Substitutions in a nanobody designed against a bacterial FeS cluster biogenesis domain-containing protein

Target sequence: MFGLTTDEVKVTAAAREHLKRVVGGHAGLRLMILKGKGCGGNEYDLRGVTNDTIDPTDDRLEVEEGLTIFIPKTDVLMLFGTTIDYVEDSVGNRRIEIINPNEKGKCGCGLSVSF

Starting nanobody (both chains are numbered sequentially): QVQLVESGGGSVQAGGSLRLSCAASGYTYRILTMAWFRQAPGKGDERVAVINIRNGITNYADSVKGRFTISQDNAKNTVYLQMNSLKPEDTALYYCASASTDPDGDYELNWGQGTQVTVSS

Structure prediction before any mutation:
Amino acid sequence: MFGLTTDEVKVTAAAREHLKRVVGGHAGLRLMILKGKGCGGNEYDLRGVTNDTIDPTDDRLEVEEGLTIFIPKTDVLMLFGTTIDYVEDSVGNRRIEIINPNEKGKCGCGLSVSF
Amino acid sequence: QVQLVESGGGSVQAGGSLRLSCAASGYTYRILTMAWFRQAPGKGDERVAVINIRNGITNYADSVKGRFTISQDNAKNTVYLQMNSLKPEDTALYYCASASTDPDGDYELNWGQGTQVTVSS
């Protein structure tokens, strides 16, 4: 198994700052695609993992000290070329945005997608 | 059902070149990403090259950067792996993979059978 590089999945500076806080005491964050969710049929999920819950078959992206992102092997080809950003919407709310070139479209708050 | 067929494998002397092809068929919607993997005896799988079909963006394993090139022919739903300056350590079963969509907006991963590449000193 080879680790991911930041050329394969990018994490912007704003996202790195935010996600390091979200990690907290966890070992890292796991980025997944959940099928059968939302109006687009798929949803991104980004949740903390502990040393006890790490799947050893996941690809690992060591973004920087204090921030490791894990991606299931089954999802990595769908996430290639993705940028993880932290953005402010038109009313001032801040959120993680997944910019994935493989998407056909998004609906809802940007977490429900079709491919 | 999506089918991936590799071709172009064979034996070559170190320093030589080979070009692999992976033709995709049987998909119901579109192919999003294609990749080449290799499996050498006694080693785990290595993701050698990836191409995003929509935007043409590519990435390579460090072990092959500058020597291998992935490219696409959109008219034929085919990707190629041009392998130059081959080394004995490049000896492996090379197989392709695809991420494709179906009519319901879901996605699916498919794997080819592989083509053997052998590089001798």

All structures and binding outcomes here are predictions from a modelled interface, not measurements.

Round 1 makes R54->H, T58->A and Y107->L in the starting nanobody, the initial reference. In CDR2, R54 hydrogen-bonds to the target's P101 backbone and T58 grazes target F80. In CDR3, Y107 lies against target I33, K35, M78 and F115, hydrogen-bonding to D75 and, through its backbone, K35. The variant ranks lower. It cannot be placed reliably, so the cause is unclear.

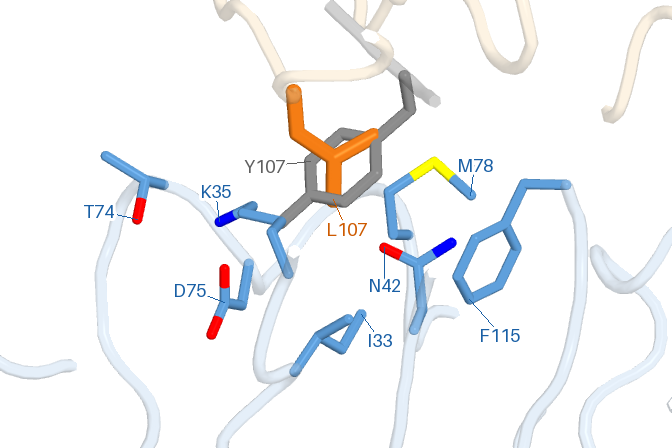
Y107->L near target I33, K35, D75, M78 and F115, with the old side chain gray, the new one orange and the target blue. Throughout, dashed lines are the polar contacts of just the one model drawn; the text follows the consensus of the predictions, so the two can differ.

Round 2 combines L32->Y, N52->T and G105->V. L32 (CDR1) touches target M78 and N102, N52 (CDR2) touches F80 and hydrogen-bonds to N102, and the G105 backbone (CDR3) bonds to N42. The modelled interaction gets weaker. Y32 reaches target F115, but binder T101 and Y107 lose it, and both hydrogen bonds disappear, which plausibly outweighs the gains.

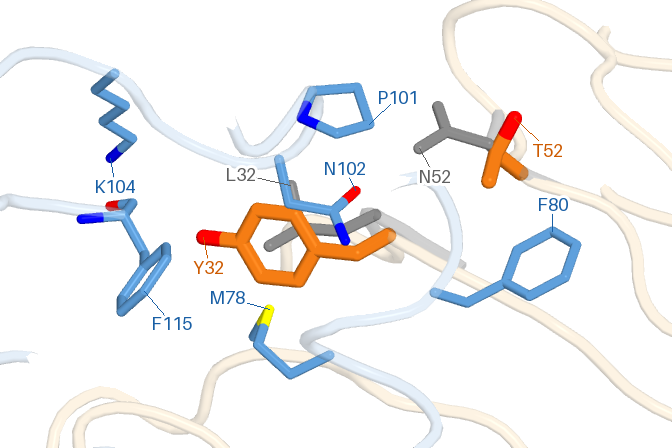
L32->Y and N52->T beside target M78, F80, N102 and F115.

Round 3 introduces R30->W, R54->T and N59->R. R30 (CDR1) skims target K104, R54 bonds to P101, and N59 (CDR2) rests against E8 and F80. This design is expected to be a weaker binder. Its placement is too uncertain to show why.

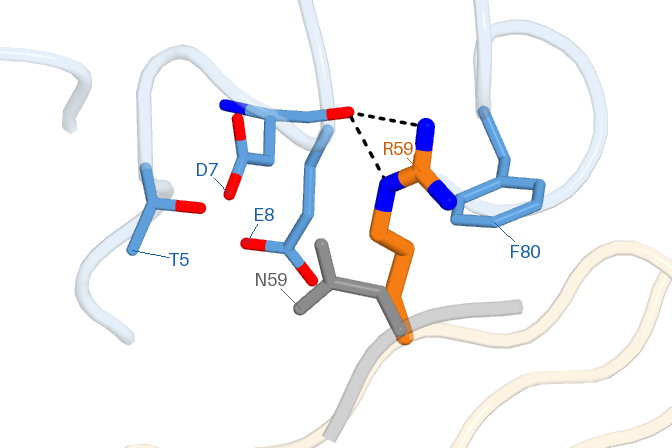
N59->R near target D7, E8 and F80.

Round 4 pairs R54->W, replacing the bond donor to target P101, with T101->V in CDR3, where threonine touches target F115. The pair ranks lower. V101 keeps its contact while W54 only brushes target P101 and N102, so the missing hydrogen bond is the likelier cause.

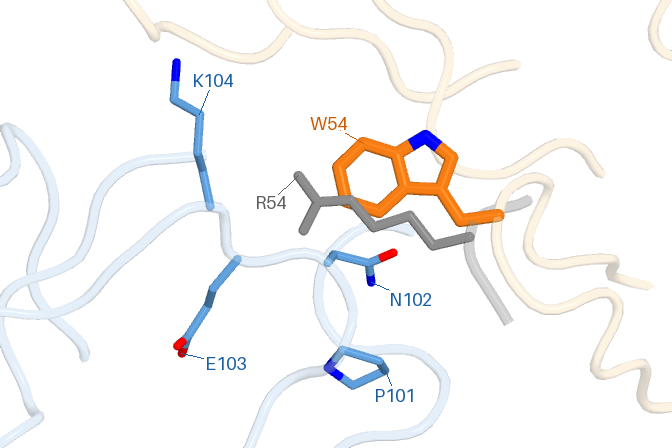
R54->W beside target P101 and N102.

Round 5 tests V50->F, S98->T and G105->I. V50 (CDR2) sits against target F80, S98 (CDR3) grazes L77, and G105 bonds to N42. Predicted binding is weaker. Crowding by larger side chains is possible, but there is no dependable structure to check.

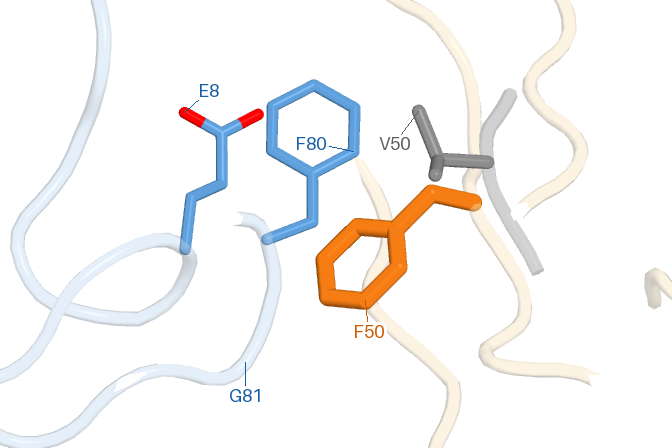
V50->F near target E8, F80 and G81.

Round 6 makes T33->V, N52->A and I57->R. T33 (CDR1) hydrogen-bonds to the target's L77 backbone, N52 touches F80 and bonds to N102, and I57 (CDR2) hardly reaches F80. The modelled interaction gets stronger, and this becomes the reference. V33, A52 and R57 all meet F80, while V33 and binder A35 meet L77. Better nonpolar coverage probably offsets the lost hydrogen bonds and R57's proximity to the positive target K10.

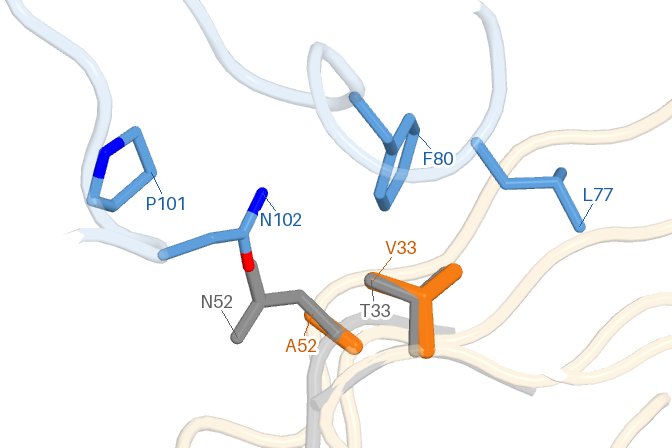
T33->V and N52->A beside target L77, F80 and N102.

Round 7 brings Y29->R and A35->N to CDR1, where Y29 skims target K104 and A35 touches L77. The result ranks far lower. R29 finds no lasting partner, and binder R47 loses its salt bridge to target D59. N35 still meets L77, where a polar amide may fit poorly.

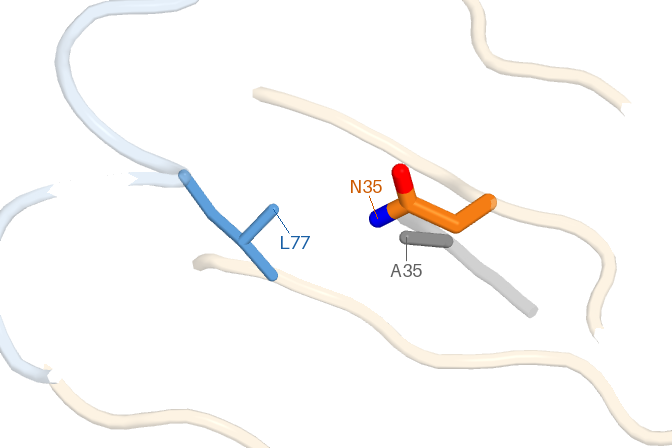
A35->N next to target L77.

Round 8 combines Y107->L with L109->R in CDR3. Y107 spans target I33, K35, D75, M78 and F115, and L109 touches L77. A weaker binder is expected. L107 retains only M78 and the K35 backbone bond. R109 forms a salt bridge with D75 but leaves L77 and approaches the positive K35, so the new pairing apparently cannot repay the lost packing.

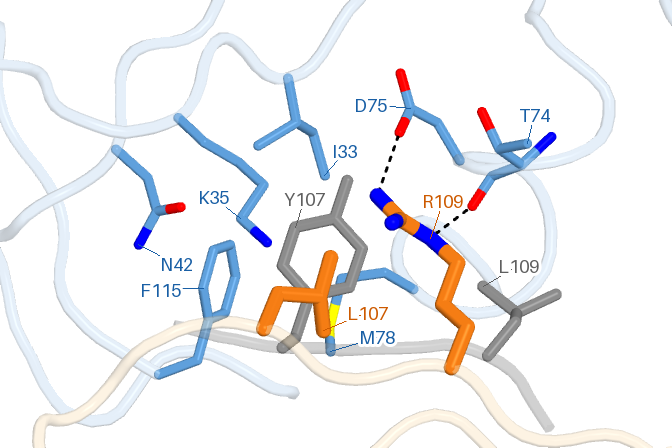
Y107->L and L109->R near target K35, T74, D75 and M78.

Round 9 introduces M34->V (CDR1), T58->S and E108->A (CDR3). Only T58 reaches the target, lightly, at F80. The design ranks higher and becomes the reference. The new side chains add no contacts, so the benefit may be indirect. Binder R54 now bonds to the target's N102 backbone, R57 bonds to the D7 backbone, and framework F37 meets F2, though a few other contacts lapse.

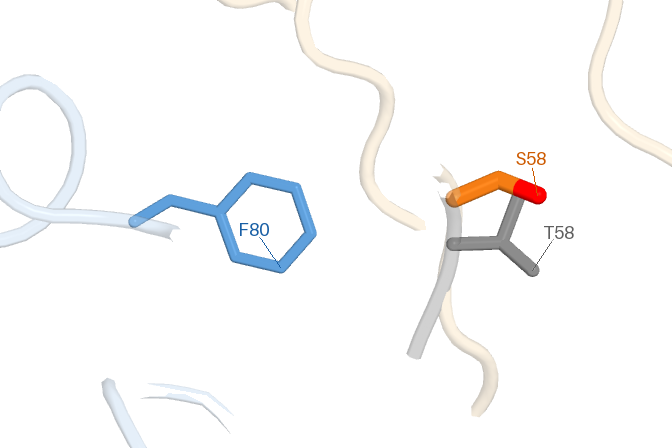
T58->S beside target F80.

Round 10 tests L32->Y, R54->L and Y107->N. L32 now touches target M78 and F115, R54 bonds to N102, and Y107 has its original partners. The modelled interaction gets much weaker. Y32 trades F115 for N102, L54 touches N102 without bonding, and N107 keeps only the D75 hydrogen bond. That bond seems a poor replacement for a ring's broad contact.

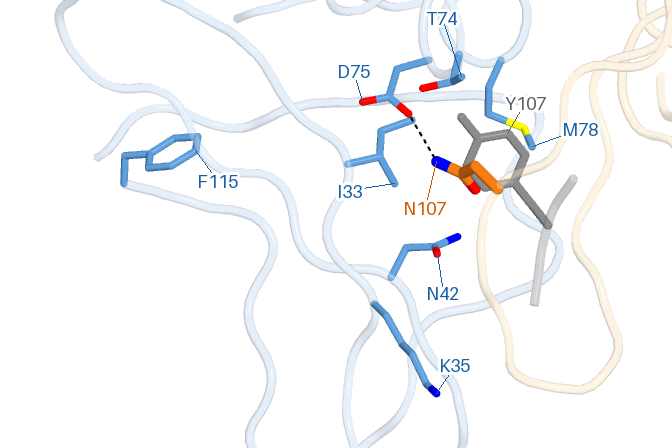
Y107->N near target I33, K35, D75, M78 and F115.

Round 11 makes S98->A and A99->P in CDR3, where S98 grazes target L77 and A99 touches M78. The variant ranks lower. A98 loses contact and P99 adds L77, but binder L109 leaves L77 and L32 leaves F115. Proline's constrained backbone may shift the surrounding loops.

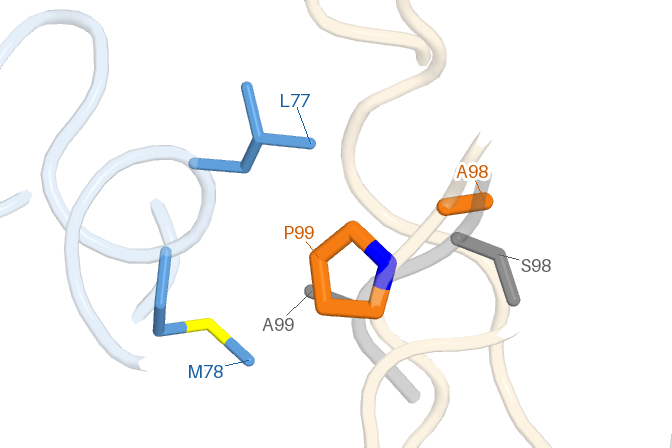
A99->P and S98->A beside target L77 and M78.

Round 12 combines A52->V, A99->G and Y107->L. A52 touches target F80, A99 touches M78, and Y107 covers the patch around K35. This is expected to be a much weaker binder. V52 adds target P101, but G99 scarcely reaches M78, L107 loses I33 and D75, and binder R57 slips off F80. Looser packing is a likely reason.

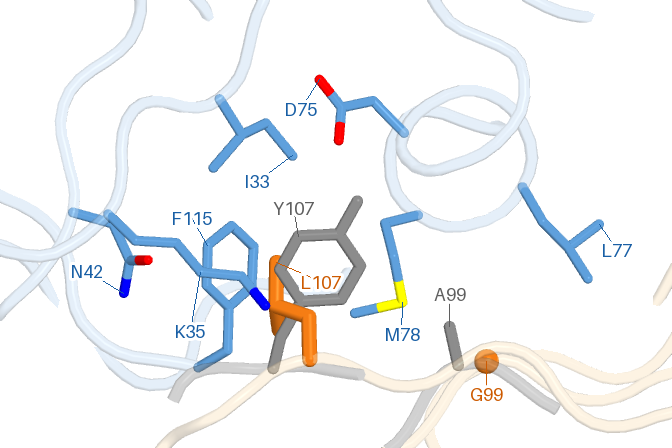
Y107->L and A99->G near target I33, K35, L77 and M78.

Round 13 introduces V33->I, T101->I and Y107->E. V33 touches target L77 and F80, T101 touches F115, and Y107 bonds to D75 amid its other contacts. The design ranks far lower. Both isoleucines keep the earlier partners, whereas E107 loses target I33 and F115 and sits near the negative D75. Repulsion and the missing ring probably both contribute.

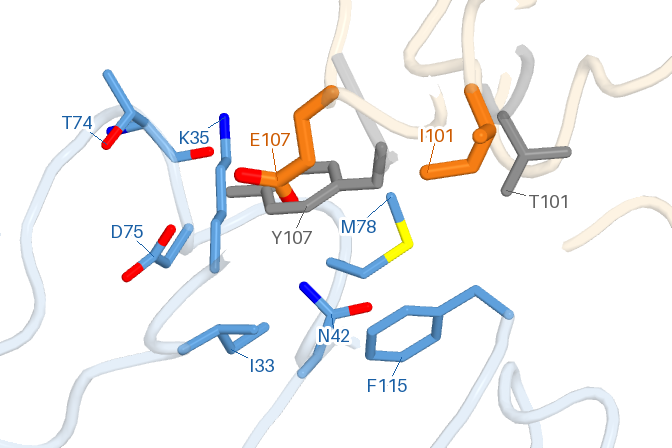
Y107->E and T101->I near target K35, D75, M78 and F115.

Round 14 makes R30->M, L32->P and A35->R. R30 brushes target K104 and F115, L32 touches M78 and F115, and A35 meets L77. Predicted binding weakens sharply. R35 gains a salt bridge to target E8, but M30 loses contact and P32 gives up F115. A bulky charge beside L77 or a distorted CDR1 could be responsible.

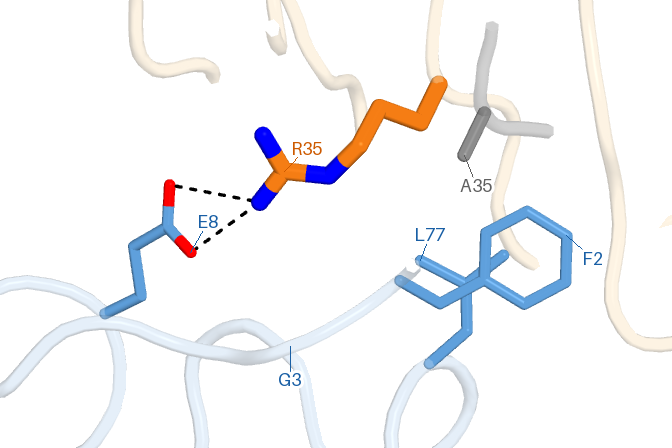
A35->R near target F2, E8 and L77.

Round 15 pairs I31->P, at a CDR1 position without steady target contact, with Y107->F, removing the hydroxyl that bonds to target D75. The modelled interaction gets stronger, giving a new reference. F107 keeps target I33, K35, M78, F115 and the backbone bond, and now rests against D75, suggesting that the ring matters more than the hydroxyl. Binder R57 also leaves target K10. P31 remains out of contact but may stiffen CDR1, so neither substitution can take sole credit.

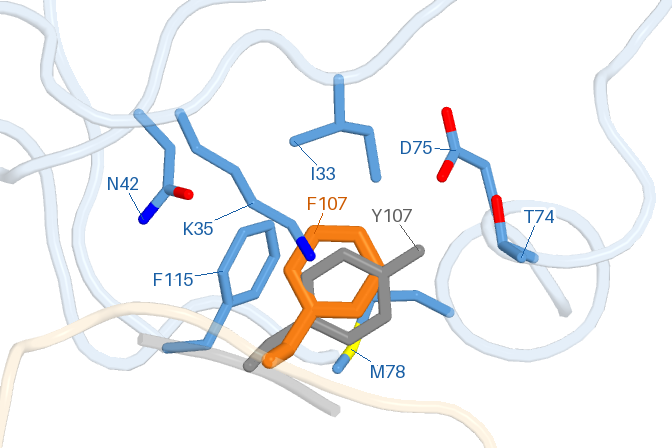
Y107->F among target I33, K35, D75, M78 and F115.

Round 16 tests L32->M and R54->H. L32 touches target M78 and F115, while R54 bonds to the N102 backbone and lies along N102 and K104. The pair ranks far lower. M32 keeps both partners, but H54 retains only K104, and binder T101 loses F115. Histidine probably lacks the reach for arginine's bond.

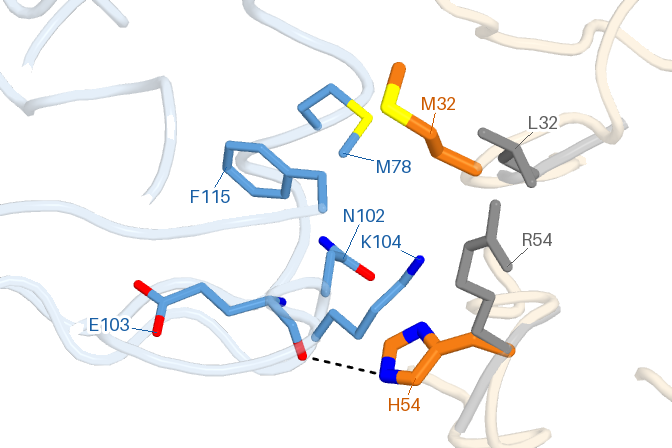
R54->H and L32->M near target M78, N102, K104 and F115, with the old binder laid onto the new pose.

Round 17 combines N55->S (CDR2) and L109->Y. N55 grazes target P101, and L109 touches T74 and L77. A much weaker binder is expected. S55 loses contact, Y109 keeps only L77, and binder F107 loses F115. The larger ring may displace CDR3.

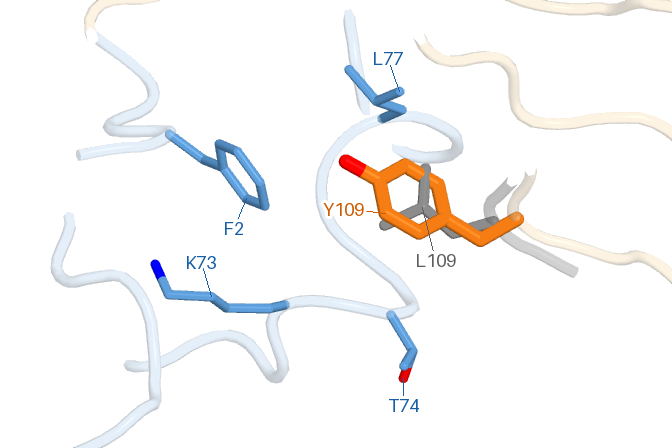
L109->Y beside target T74 and L77.

Round 18 makes R54->G, R57->D and S58->T. R54 holds target N102 and K104, R57 bonds to the D7 backbone and touches F80, and S58 skims F80. The modelled interaction gets weaker. G54 has no partner, and D57 and T58 only brush F80. Losing both arginines' hydrogen bonds is the probable cause.

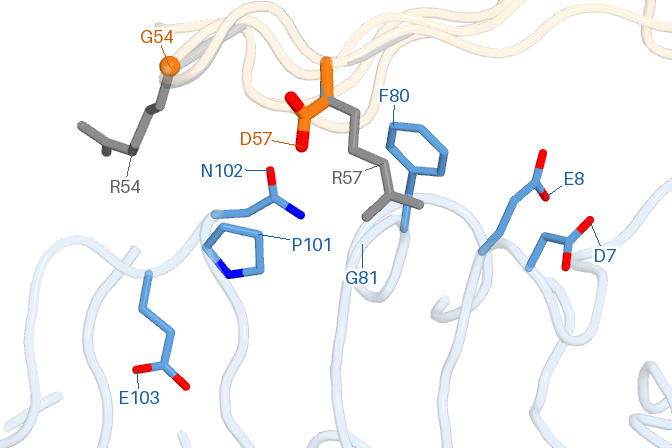
R54->G and R57->D near target D7, E8, F80 and N102.

The best design is that of round 15, which ranks far higher than the start and has a confidently predicted interface. It carries I31->P, T33->V, M34->V, N52->A, I57->R, T58->S, Y107->F and E108->A.

Final sequence: QVQLVESGGGSVQAGGSLRLSCAASGYTYRPLVVAWFRQAPGKGDERVAVIAIRNGRSNYADSVKGRFTISQDNAKNTVYLQMNSLKPEDTALYYCASASTDPDGDFALNWGQGTQVTVSS

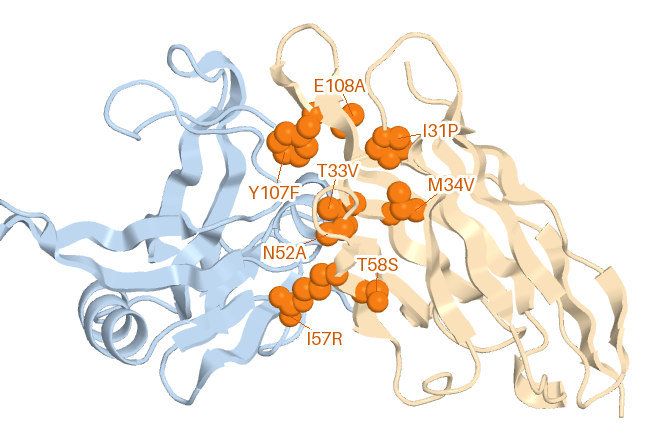
The final complex, with the target pale blue, the binder pale orange and side chains differing from the start as orange spheres.

For this target, the predictions favor nonpolar coverage of L77, M78, F80 and F115. Compact binder residues V33, A35, V50, A52 and A99 supply much of it, flanked by L32, T101 and L109. Binder position 107 appears to need an aromatic ring spanning target I33, K35, M78 and F115. Around this core, the favored polar contacts join binder R54 to target N102, R57 to D7, R47 and N59 to E8, and the G105 backbone to N42.

The predictions disfavor replacing R54, L32 or G105, putting leucine, asparagine or glutamate at 107, and placing larger polar or charged residues at 35 or 109, even when a salt bridge forms. Because every round changes several residues, these single-position preferences remain inferences.